Engineer: An aspartate on a helix puts a negative charge in the middle of our site on Atl1, the alkylated DNA nucleotide flippase from Microbacteriaceae.

The target sequence is: MAAIPSDDFVSRVLDVVGSIPEGRVMTYGDVAAAFGSRAARAVGQVMSHYGHDQPWWRVIRASGHPPVDHEPEALQHYRAEATPLKWSNDAFRVDLARARYVPGG

The starting nanobody is: EVQLVESGGGLVQPGGSLTLSCAASGSDSPPRYMAWYRQAPGKKRELVAGIFRTGIINYADSVKGRFTISRDNAKNSVYLQMNSLRAEDTAVYYCAVQLSRSNPRLHWGQGTLVTVSS

A model of the two together, with the target as the first chain:
Amino acid sequence: MAAIPSDDFVSRVLDVVGSIPEGRVMTYGDVAAAFGSRAARAVGQVMSHYGHDQPWWRVIRASGHPPVDHEPEALQHYRAEATPLKWSNDAFRVDLARARYVPGG
Amino acid sequence: EVQLVESGGGLVQPGGSLTLSCAASGSDSPPRYMAWYRQAPGKKRELVAGIFRTGIINYADSVKGRFTISRDNAKNSVYLQMNSLRAEDTAVYYCAVQLSRSNPRLHWGQGTLVTVSS
């Protein structure tokens, strides 16, 4: 049984996700790294439980794909925000080289 | 009820600097997120910079490296240091706060004008 993320961890994840600008994305690992963590799986757990109110489409897999089973909804957001995409026939992924956001302080 | 008081706007030459300040009153605790937005004539209001109580910061691409946001939780205040100002930074700058994650509505100040002109 995986450990439940702490309230501090949850708050940091959701604050990083809330900081991602329109048209930009971060991977799950990028989100963890923004506050010095390597716990990409735990970021996924936070997004699964608490991500509904957040710009969840801006957090993606390292492959460039949005969360599984949410691709059509994510695409609507990406088009509205002009997020750079790569297309292969009717399939898409986010163009990480152009869309990747690095939080700055 | 939260009230926001902005200050620090004015006329400045290109390449100059300004510091904007905003104090939030009427809140029992520091807001979750404090931010600066701007709106140029005929354009949409856009995020400039924001800072969470946790210290997480976000900047618009157009200001990154030139603007620095900070906050003072003891004074419930947020500051925007604007350096290397350009004509395209001319806008009304609005302070905004989000009190909590569960009530994500932004509260807005009345705005302070920044004009960058030769």

Analyst: Structures and outcomes here are computed rather than measured, with each effect resting on how a structure prediction model rates the interface. Numbering is sequential along each chain and follows no antibody scheme.

Engineer: What does R32Y/F52K do, changing the binder's CDR1 and CDR2 together?

Analyst: Predicted affinity is lower, so the start remains the working design. The edits swap a positive side chain for an aromatic one and vice versa. Neither design is placed reliably on the target, so contacts cannot explain the difference.

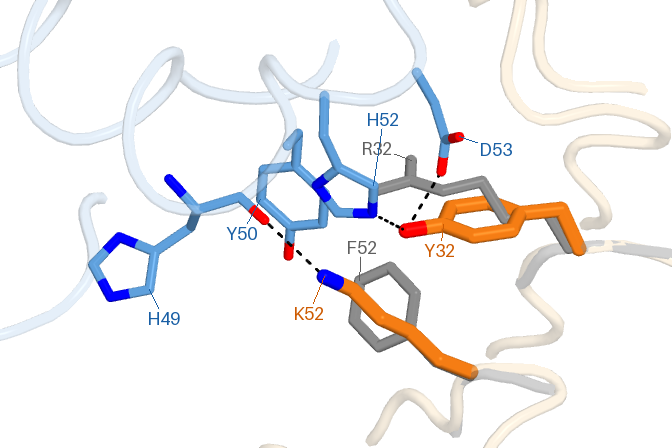
R32Y/F52K near target His49, Tyr50, His52 and Asp53, with the old binder laid onto the new pose, old side chains gray, new ones orange and target residues blue. These views use one predicted model apiece and draw its polar contacts as dashes; only those that persist from model to model count as bonds in the text.

Engineer: And I57A, in CDR2?

Analyst: It is predicted to bind worse and is dropped. Alanine removes most of a branched hydrophobic side chain, but with both poses uncertain, the cause stays open.

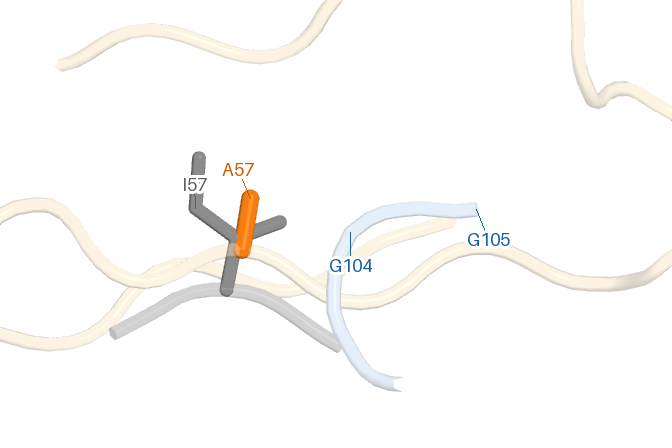
I57A, shown with target Gly104 and Gly105.

Engineer: How about R101S, in CDR3?

Analyst: Computed binding goes up, and this becomes the working design. A credible pose appears, with the backbone of binder Ser101 hydrogen bonding to target Gln54. Since that bond needs no serine hydroxyl, the benefit may come from removing a poorly suited arginine.

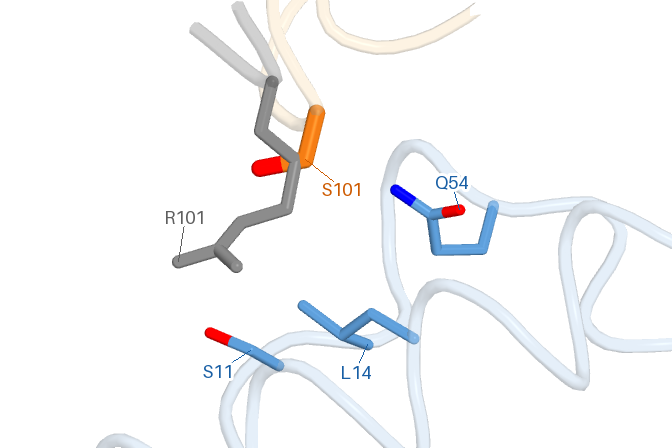
R101S beside target Ser11, Leu14 and Gln54.

Engineer: What happens with N58L, in CDR2?

Analyst: A large predicted loss. Binder Asn58 rests against target Ser19 and hydrogen bonds to its backbone. Leucine is similar in size but its side chain cannot make that bond, which may be why the pose becomes uncertain.

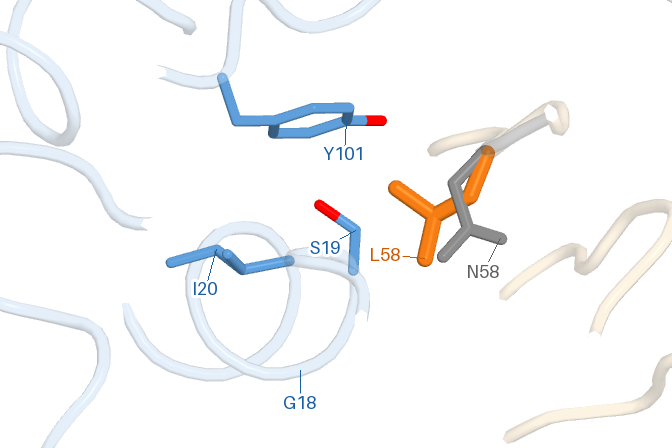
N58L laid onto the earlier pose, with target Gly18, Ser19, Ile20 and Tyr101.

Engineer: Back in CDR3, what about N103F?

Analyst: That candidate is less likely to bind, by the model. Binder Asn103 has no consistent target contact, and the phenylalanine version has no dependable pose, so contacts leave this unexplained. Asparagine stays.

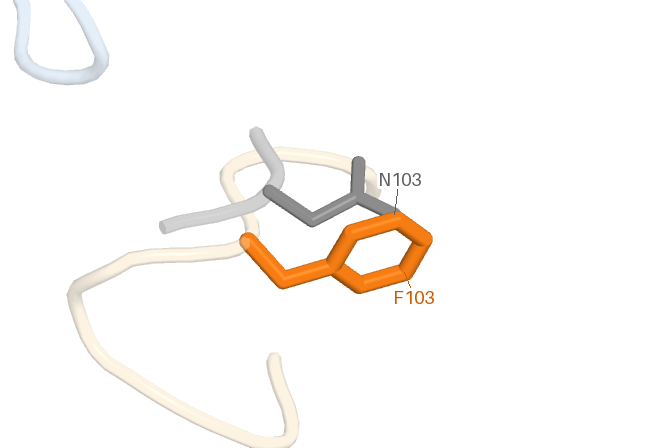
N103F, with no target residue near enough to draw.

Engineer: How does F52W/N58D fare?

Analyst: Predicted affinity is far lower. Binder Phe52 lies over target Asp15, Gly18 and Ser19. The candidate enlarges that ring and puts a charge at binder position 58, and the model no longer settles on a placement. Either edit could be responsible.

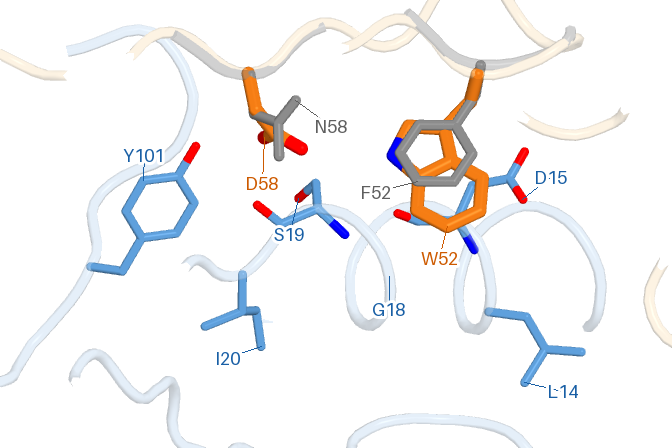
F52W/N58D laid onto the earlier pose, near target Leu14, Asp15, Gly18 and Ser19.

Engineer: And N58D alone?

Analyst: Computed binding goes down sharply, so this edit is harmful even without the tryptophan. No reliable pose remains. Aspartate keeps asparagine's shape but, like leucine, lacks a side-chain hydrogen bond donor, suggesting that the backbone of target Ser19 needs one. The working design still carries only R101S.

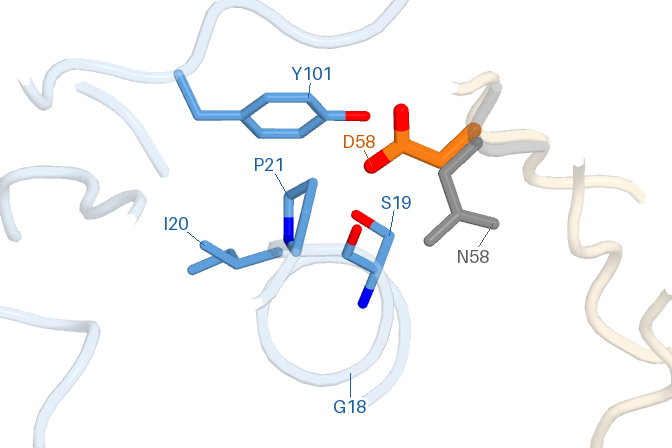
N58D laid onto the earlier pose, near target Gly18, Ser19, Ile20 and Pro21.

Engineer: What comes of R53Q/S101Y, in CDR2 and CDR3?

Analyst: A large predicted gain, and both edits enter the working design. Binder Tyr101 keeps the backbone bond to target Gln54, packs against target Ser11, Leu14 and Asp15, and hydrogen bonds to that aspartate. Binder Gln53 only grazes target Ser11 and Asp15, where Arg53 had no stable contact. Binder Thr54 also gains contact with target Arg12. The tyrosine looks like the main contributor, but this pair cannot divide the credit.

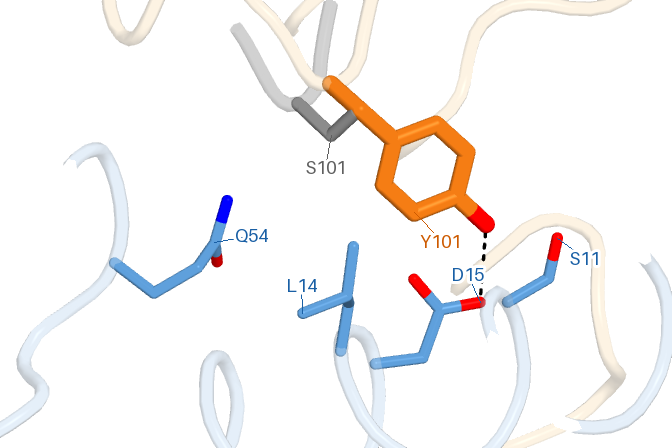
S101Y with target Ser11, Leu14, Asp15 and Gln54.

Engineer: What does R32W do on that background?

Analyst: It is predicted to bind far worse. Binder Arg32 forms a salt bridge with target Asp15 and hydrogen bonds to target Gln54 and the Leu14 backbone. Neutral, rigid tryptophan probably cannot reproduce that network, and its pose is unresolved.

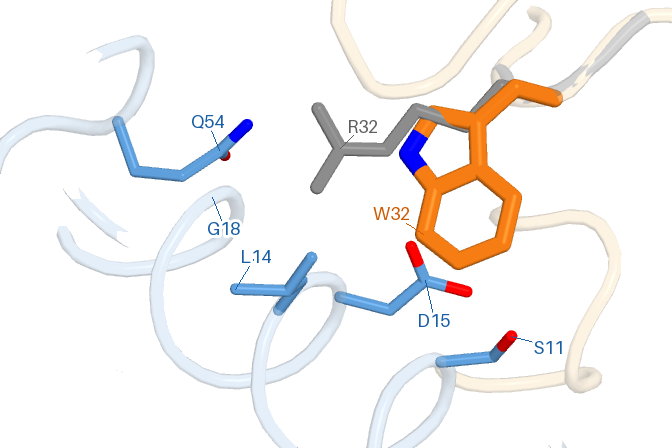
R32W laid onto the earlier pose, near target Leu14, Asp15 and Gln54.

Engineer: And N58Y/Y101Q?

Analyst: Predicted affinity is much lower, with no trustworthy pose. The binder trades its small amide at target Ser19 for a bulky ring, and loses the ring lying along target Ser11, Leu14 and Asp15. Both changes plausibly hurt, though their effects are not separated.

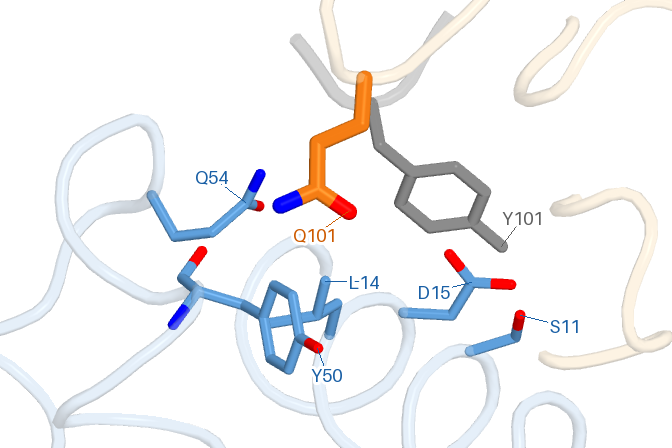
Y101Q laid onto the earlier pose, with target Ser11, Leu14, Asp15, Tyr50 and Gln54.

Engineer: What about Y101M by itself?

Analyst: Computed binding goes down steeply. Methionine still touches target Ser11 and Leu14 and keeps the backbone bond to target Gln54. However, it loses both the packing and the hydrogen bond with target Asp15, and binder Thr54 loses target Arg12. Hydrophobic contact alone seems insufficient here, so tyrosine, with its ring and hydroxyl, stays.

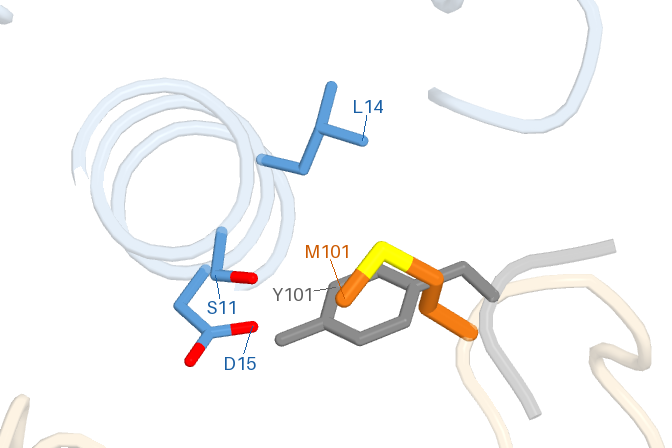
Y101M beside target Ser11, Leu14 and Asp15.

Engineer: How does T54S, in CDR2, compare?

Analyst: It is far less likely to bind, by the model. Binder Thr54 nestles against target Ser11, Arg12 and Asp15 while hydrogen bonding to the aspartate. Serine keeps the bond but loses the packing, which suggests that threonine's extra methyl group matters for the fit against the helix.

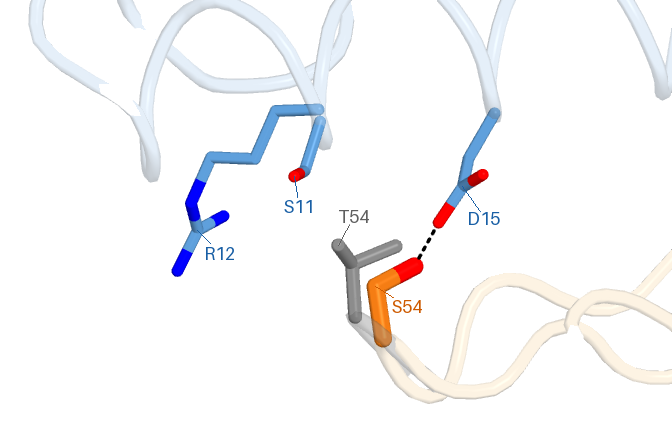
T54S with target Ser11, Arg12 and Asp15.

Engineer: What is the result for T54K/I56Y?

Analyst: A large predicted loss. Binder Ile56, also in CDR2, sits against target Asp15 and Val16, next to the patch that binder Thr54 covers. Two bigger side chains may crowd the helix, but the candidate has no clear placement, and neither edit can be blamed alone.

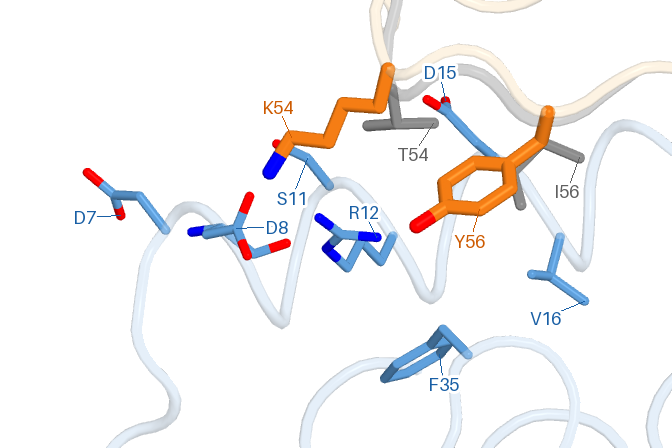
T54K/I56Y laid onto the earlier pose, near target Ser11, Arg12, Asp15 and Val16.

Engineer: And R32K/T54H?

Analyst: This pair is predicted to bind much worse, and its pose is uncertain. Lysine keeps the charge facing target Asp15 but lacks arginine's broad, flat hydrogen bonding group, while histidine puts a ring where threonine fits closely. The pair does not tell us whether lysine alone would be tolerated.

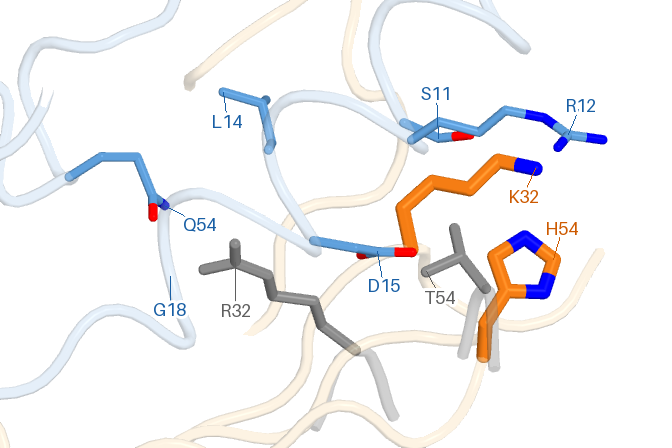
R32K/T54H with target Ser11, Arg12, Leu14, Asp15, Gly18 and Gln54.

Engineer: What does R32Y do on its own?

Analyst: Predicted affinity is far lower, and the model cannot place the binder with confidence. Tyrosine can hydrogen bond but, like tryptophan, cannot form the salt bridge to target Asp15. Both results suggest that aromatic bulk is a poor substitute for arginine's polar network.

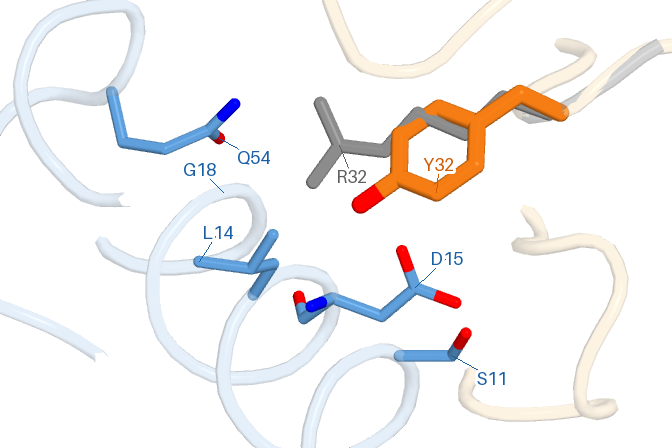
R32Y laid onto the earlier pose, near target Leu14, Asp15 and Gln54.

Engineer: How about F52S?

Analyst: Computed binding goes down a long way, leaving no convincing pose. Target Gly18 has no side chain, so it likely offers a flat spot for the ring of binder Phe52, between target Asp15 and Ser19. Serine is probably too small to cover it.

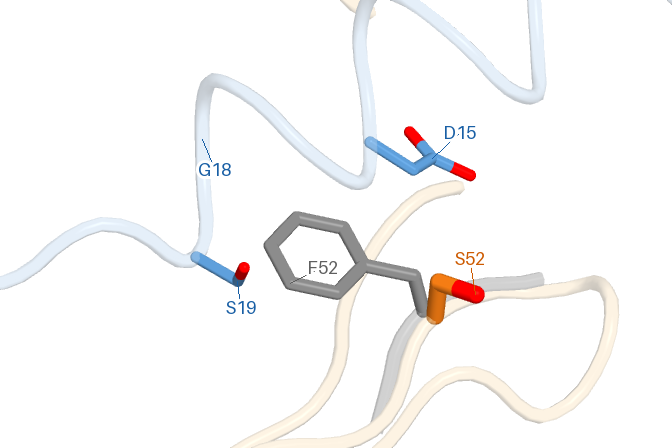
F52S laid onto the earlier pose, with target Asp15, Gly18 and Ser19.

Engineer: Which candidate ranks highest overall?

Analyst: The one carrying R53Q/R101Y relative to the start. It is predicted to bind far better than the starting nanobody, with moderate confidence in the modelled interface.

Its sequence is: EVQLVESGGGLVQPGGSLTLSCAASGSDSPPRYMAWYRQAPGKKRELVAGIFQTGIINYADSVKGRFTISRDNAKNSVYLQMNSLRAEDTAVYYCAVQLSYSNPRLHWGQGTLVTVSS

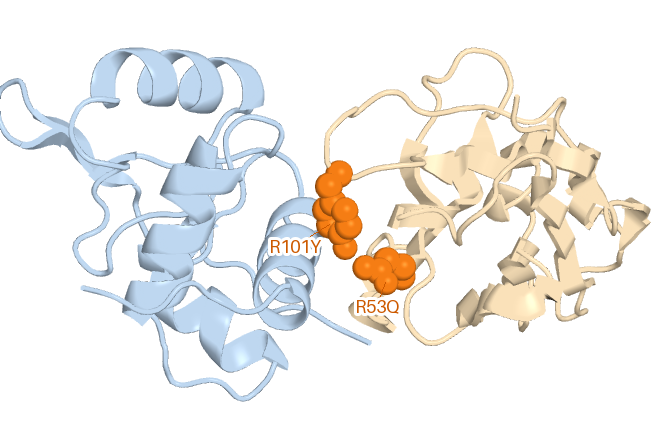
The whole final complex, with the target pale blue, the binder pale orange and the R53Q/R101Y side chains as orange spheres.

Engineer: So what does this target want from a binder?

Analyst: The predictions favor surrounding target Asp15 from all three binder loops. Arg32 supplies the opposite charge, Thr54 and Tyr101 each combine a hydroxyl with close packing, and Phe52 and Ile56 add hydrophobic cover, though Ile56 is never changed alone. Farther along the helix, they favor a small neutral amide, binder Asn58, at the backbone of target Ser19.

On the binder, they disfavor aromatics at 32, serine at 52 or 54, leucine or aspartate at 58, and arginine or methionine at 101. Even similar side chains deserve caution, since losing one methyl group or turning an amide into an acid brings a large predicted loss.